The target is a TolC family protein from Bacteroidales.

Target sequence: MVCRGGRKVQLGSLWKNKHHIRQARAEHRQSWEALALAREGVENAVQANYTNLLTSYTEVKTQQKQVELANQNYSVVQNRYQNDLALLTDMVDASNMKLSAEMALVNARIGMLYNFYTLKYVTNTL

Starting binder sequence: SLPDELRKELIKQLKEIIKANGGTLSPEQAKQIKKFPREQLLKIGRQERRRRRRRRRRRRRRRQ

In silico complex, binder last:
Amino acid sequence: MVCRGGRKVQLGSLWKNKHHIRQARAEHRQSWEALALAREGVENAVQANYTNLLTSYTEVKTQQKQVELANQNYSVVQNRYQNDLALLTDMVDASNMKLSAEMALVNARIGMLYNFYTLKYVTNTL
Amino acid sequence: SLPDELRKELIKQLKEIIKANGGTLSPEQAKQIKKFPREQLLKIGRQERRRRRRRRRRRRRRRQ
């Protein structure tokens, strides 16, 4: 709508420019806020992966001690068996306990290795 | 790939366990060892495939 019939495009152009500028500023602010939220999400993921790695390192240390104790027990039982103070079933039991401890350590080590590569992967995608 | 590297390490450590136990294990012990690596590798493989799918979706979306 124009009073003089030839100015419609100019009037609409001024209105669109003002609204376009306001829209562009709002979209820039929205994009900046979305980037900040994405950065926060990545920082939280890195922190969670670091905590998992630390926990798995502690678990490996615990299982290493359990294997050491199982090896010490096996040696004691073996010595008793050689001196006729233990039965063959005692040797079998000690062997099974030693294997169980060794398997637990392997599980802890693989878990820690997985957590290590997961943290490395996440930090490389930042 | 990560599942392959974890599989190699798991196999290596299981071989060391067998050697440390005199090179032979009872049938029940062998069954326990055999079952353990498969379960862990399946779990890791699922997580790796999920991660790769999300990365591929992001790359395709960018190029469109």

All structures and binding effects described here are computational predictions, with no experimental measurement behind them.

The first candidate, R55Q, comes out ahead of the starting design in the prediction and becomes the current lead. R55, on binder helix 2, packs against target Y121 and hydrogen-bonds to it. Q55 keeps no steady contact, while binder E48 gains a hydrogen bond to target Y114. That bond may outweigh the loss, though the contacts do not show why it forms.

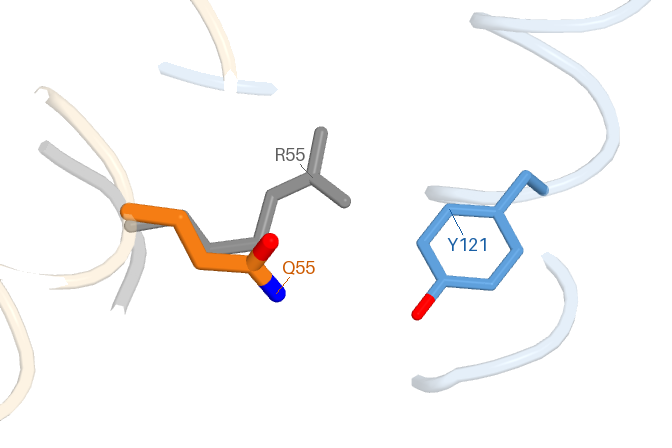
R55Q near target Y121, with the old binder laid onto the new pose, the old side chain gray, the new one orange and target residues blue. These views use one predicted model apiece and draw its polar contacts as dashes; only those that persist from model to model count as bonds in the text.

N21K is predicted to be strongly deleterious. N21, on binder helix 1, hydrogen-bonds to target E102, but with lysine the model cannot place the binder confidently. Although a positive charge might seem to suit glutamate, lysine may be too long here, or be repelled by target K98.

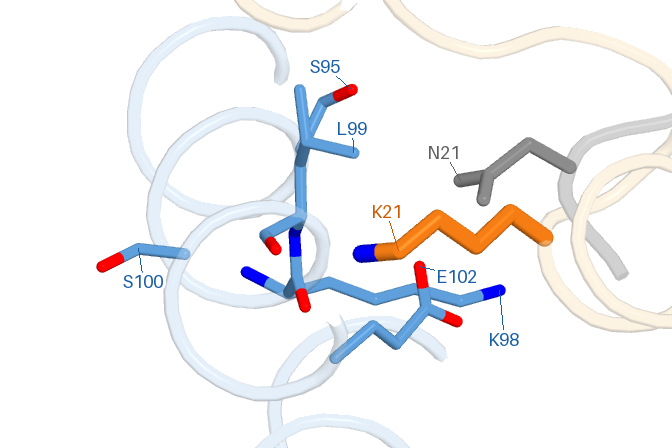
N21K laid onto the earlier design's pose, with target S95, K98, L99, S100 and E102.

With L10D, the modelled interface deteriorates sharply. L10 on helix 1 packs against target I110, and the aspartate variant has no reliable bound arrangement. A short, charged side chain is probably a poor partner for this nonpolar surface.

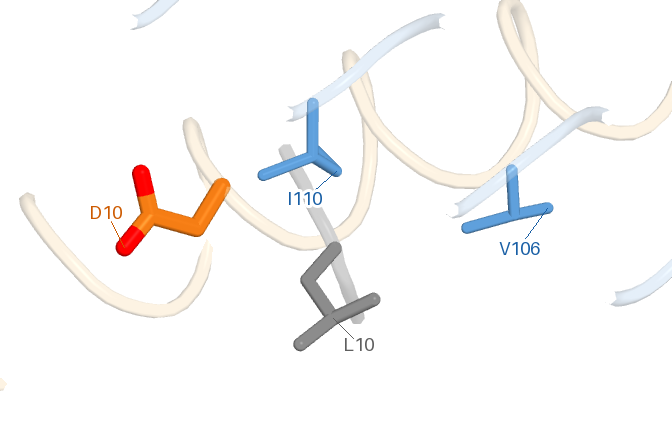
L10D laid onto the earlier design's pose, with target V106 and I110.

I17Q is predicted to bind much more weakly than the current lead. I17 on helix 1 rests against target E102, M103 and V106, and with glutamine the binder's placement becomes uncertain. An amide likely cannot replace the branched hydrocarbon against methionine and valine.

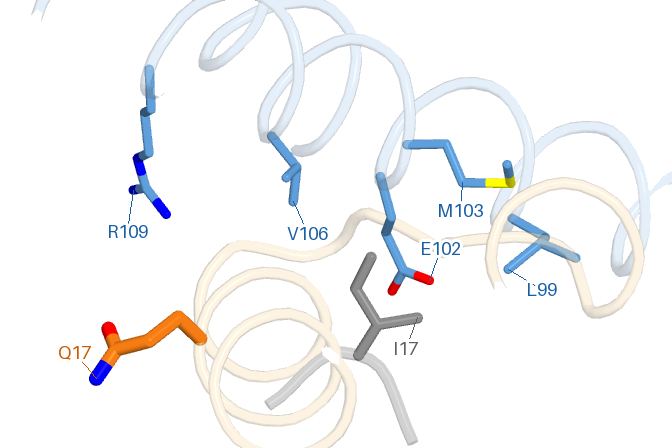
I17Q laid onto the earlier design's pose, with target L99, E102, M103, V106 and R109.

At the same position, I17H comes out far behind in the prediction. Again no dependable complex emerges to replace the one in which isoleucine meets target E102, M103 and V106. Both a flexible amide and a polar ring fare badly, suggesting that the site needs a nonpolar side chain.

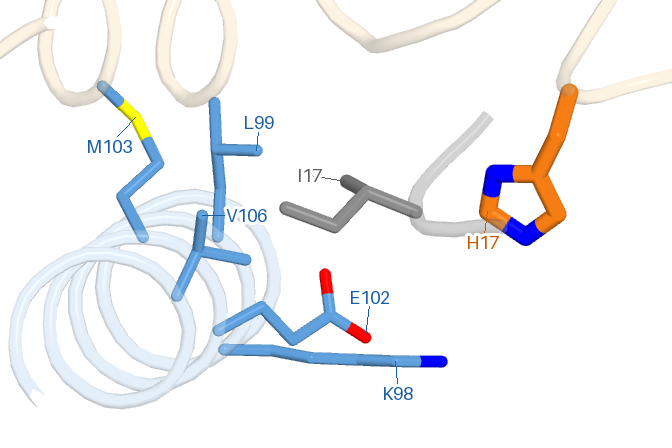
I17H laid onto the earlier design's pose, with target K98, L99, E102, M103 and V106.

Q47N is predicted to be deleterious. Q47 on helix 2 lies against target Y114, whereas asparagine only grazes it. The amide is kept but the side chain is one methylene shorter, so the likely cost is reach.

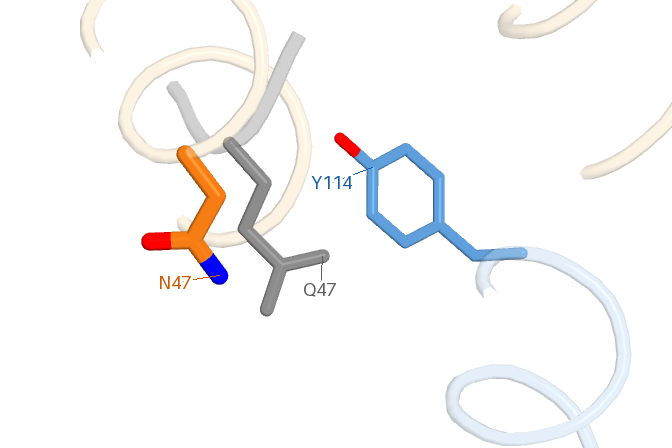
Q47N beside target Y114.

With N21H, the modelled interface improves, and this candidate becomes the current lead. Histidine keeps the hydrogen bond to target E102 and adds packing against target K98. Elsewhere, binder R51 meets target T118, while binder I17 loses target V106 and binder Q40 loses its hydrogen bond to target N107. Unlike lysine, the compact, often neutral ring seems able to bond with the glutamate while lying comfortably along K98.

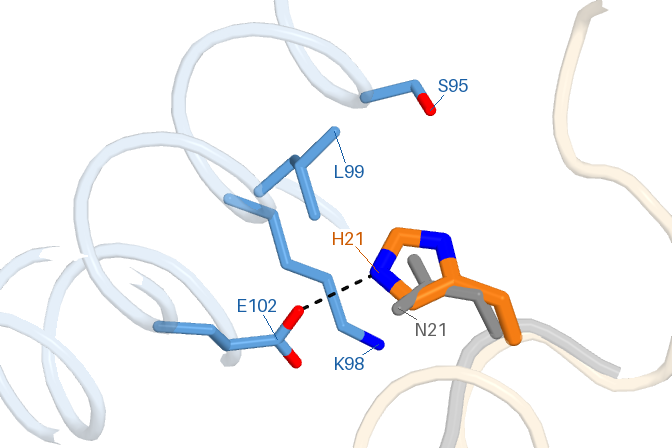
N21H with target S95, K98, L99 and E102.

A20S+R50E is predicted to bind more tightly, and both edits are carried forward. A20 on helix 1 scarcely reaches target K98 and E102, whereas the serine hydroxyl hydrogen-bonds to E102. Position 50 on helix 2 has no steady target contact before or after. Binder H21 and I44 gain packing on target L99 and I110 respectively, while binder L6 and R51 lose target Y114 and T118. The new hydrogen bond is a plausible contributor, but an acid could also stabilize the arginine-rich helix, and neither edit is tested alone.

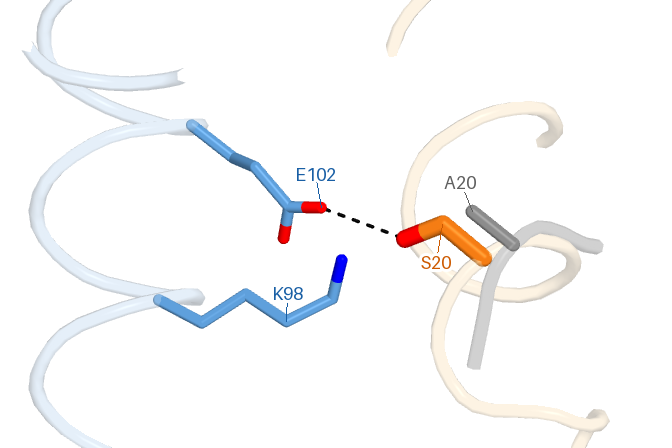
A20S with target K98 and E102.

F36Y comes out behind the current lead in the prediction. F36 on helix 2 packs against target M103, V106 and N107. Tyrosine stays on M103 and hydrogen-bonds to its backbone, but gives up the other packing, and binder K43 loses its hydrogen bond to target N107. Accommodating the hydroxyl appears to cost more than its bond returns.

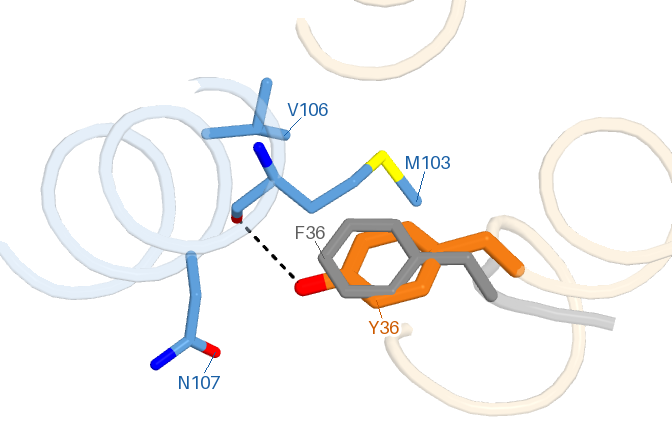
F36Y with target M103, V106 and N107.

For E5K+F36L, the prediction is a strongly deleterious effect. In the current lead, E5 on helix 1 packs against target Y117, and F36 covers target M103, V106 and N107. The variant cannot be positioned with confidence. The charge reversal, the loss of the broad aromatic ring, or both could be responsible.

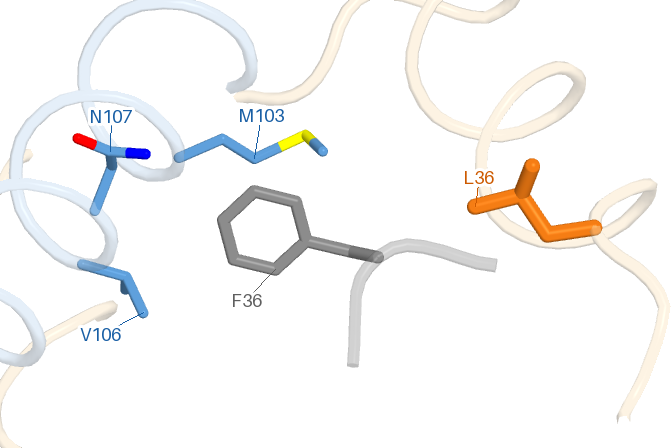
F36L laid onto the earlier design's pose, with target M103, V106 and N107.

L6Y is predicted to be beneficial and gives the new current lead. L6 on helix 1 packs against target L113, while tyrosine reaches across L113, Y114 and Y117. Binder Q13 also gains packing on target R109, and binder L2 loses target Y114. The larger ring probably suits this broad patch, where it can lie against the target's own aromatic side chains.

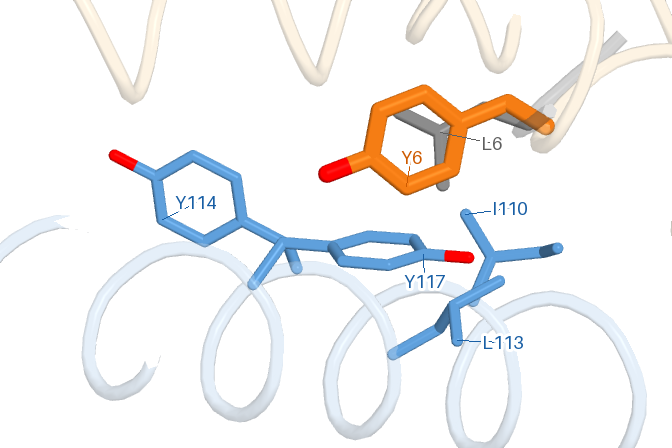
L6Y with target I110, L113, Y114 and Y117.

L10F, one helical turn along, is predicted to bind far more weakly. Phenylalanine keeps leucine's contact with target I110 and adds V106, and binder F36 gains target N107. However, binder Y6 loses target Y117, and binder Q40 and K43 both lose N107. The ring may be too bulky, displacing its neighbours. Together with L10D, this suggests that both size and nonpolar character matter here.

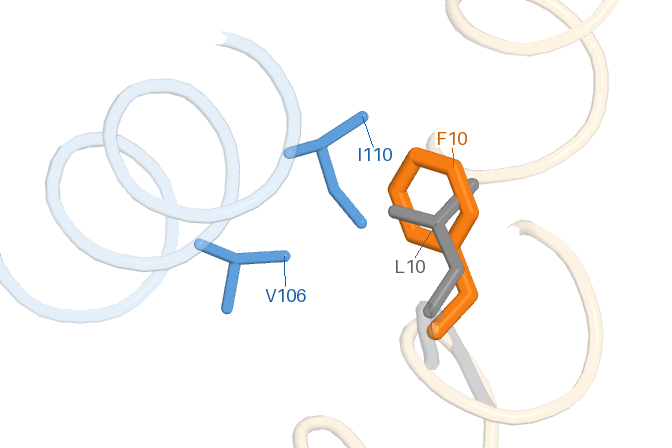
L10F with target V106 and I110.

The modelled interface deteriorates markedly with Q47Y. Glutamine packs against target Y114, but tyrosine turns to target Y117 instead. Binder I44 loses its packing on Y114, and binder E48 loses its hydrogen bond to it. The ring seems to disrupt the group of side chains holding Y114, so neither the shorter nor the bulkier replacement matches glutamine.

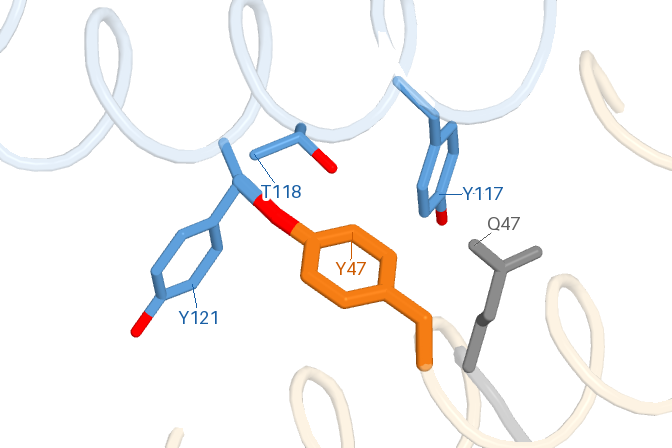
Q47Y with target Y117, T118 and Y121, the old binder laid onto the new pose.

Q47Y+R51F comes out far behind the current lead in the prediction. Here Y47 packs against target Y114, as glutamine does, and also hydrogen-bonds to it. R51 on helix 2 only brushes target Y114 and T118, whereas F51 packs against target Y121 and N124. The binder shifts, bringing its R54 onto Y121, while binder E5 loses target Y117 and binder Y6 loses both Y114 and Y117. The gains on helix 2 apparently come at the expense of helix 1. R51F does not rescue Q47Y, and its effect alone is unknown.

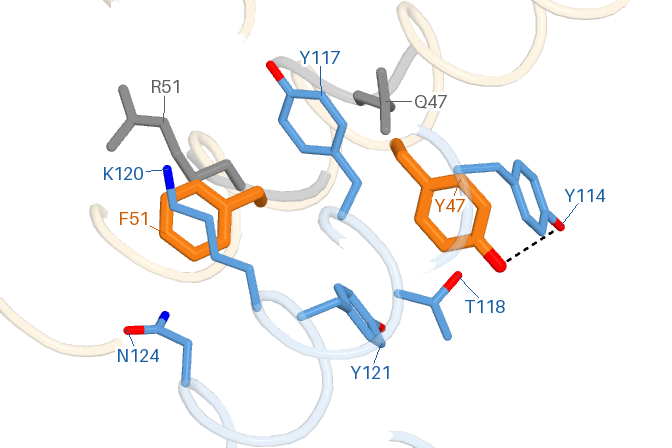
Q47Y+R51F with target Y114, Y117, T118, K120, Y121 and N124, the old binder laid onto the new pose.

Q40M is predicted to be highly deleterious. Q40 on helix 2 packs against target N107, while methionine moves to target I110. Binder F36 picks up N107, but binder K43 loses its hydrogen bond there, and binder E5 and Q13 lose target Y117 and R109 respectively. A polar side chain may be needed to keep the arrangement around N107 intact.

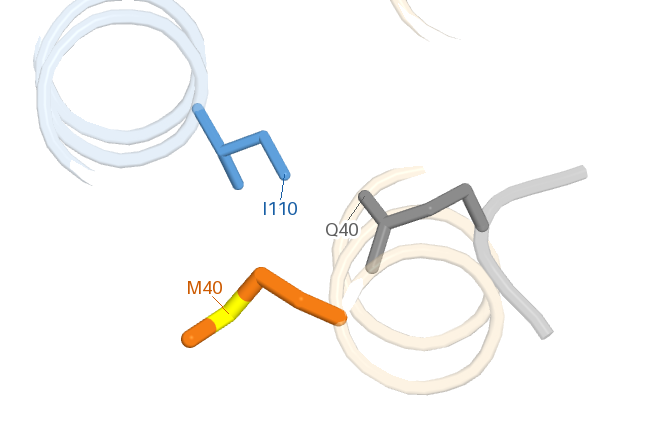
Q40M with target I110, the old binder laid onto the new pose.

With K43S, binding is predicted to be much weaker. K43 on helix 2 hydrogen-bonds to target N107, whereas serine makes no lasting target contact. Binder F36 gains packing on N107, and binder Q13 loses target R109. Serine can form hydrogen bonds, but is probably too short to reach this partner.

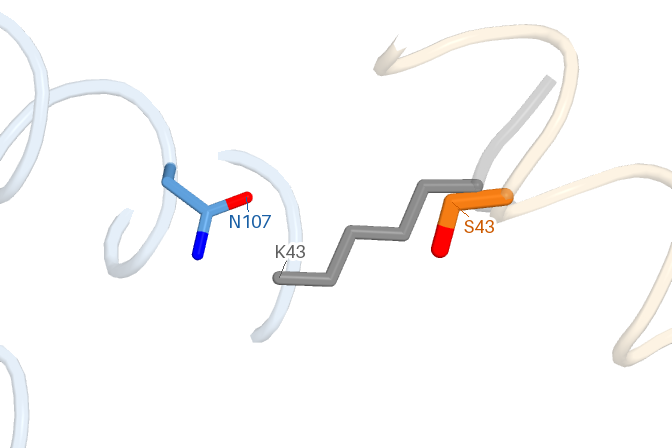
K43S near target N107.

The best design overall is the lead obtained with L6Y, which carries L6Y+A20S+N21H+R50E+R55Q. It comes out far ahead of the starting design in the prediction, and its interface is modelled with confidence.

Final binder sequence: SLPDEYRKELIKQLKEIIKSHGGTLSPEQAKQIKKFPREQLLKIGRQERERRRRQRRRRRRRRQ

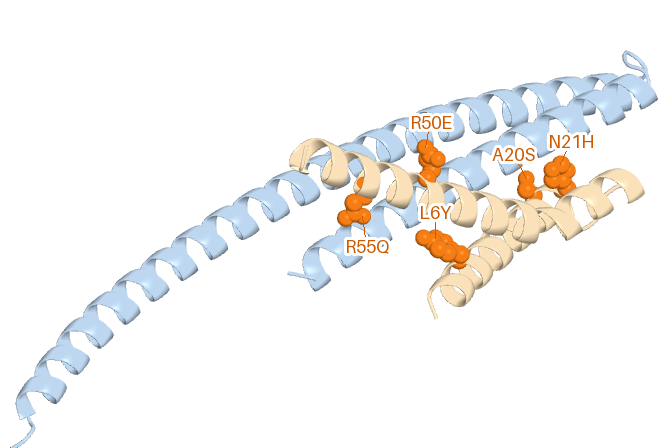
The whole final complex, with the target pale blue, the binder pale orange and the side chains that differ from the start as orange spheres.

Against this target, the predictions favor two binder helices covering a largely nonpolar stripe from target L99 to Y117, with hydrogen bonds along its edges. They favor an aromatic side chain at binder position 6, spanning target L113, Y114 and Y117. Medium-sized aliphatic residues suit position 10, against target I110, and position 17, near target E102. Phenylalanine is preferred at 36, over target M103 and V106. Binder I33 and I44 add nonpolar packing, though neither is varied here.

At the edges, the predictions favor compact hydrogen-bonding residues facing target K98 and E102: histidine at binder position 21 and, with less certain credit, serine at 20. Long polar side chains suit binder positions 40 and 43, beside target N107. Glutamine at 47 fits against target Y114, which also hydrogen-bonds to binder E48. The contact between binder R55 and target Y121 appears dispensable.

The predictions disfavor the polar or charged replacements tried at binder positions 10 and 17, lysine at 21, a ring hydroxyl at 36, methionine at 40, shorter side chains at 43 and 47, and aromatic bulk at 10 and 47. A new contact tends not to pay when it comes with losses around target N107, Y114 or Y117.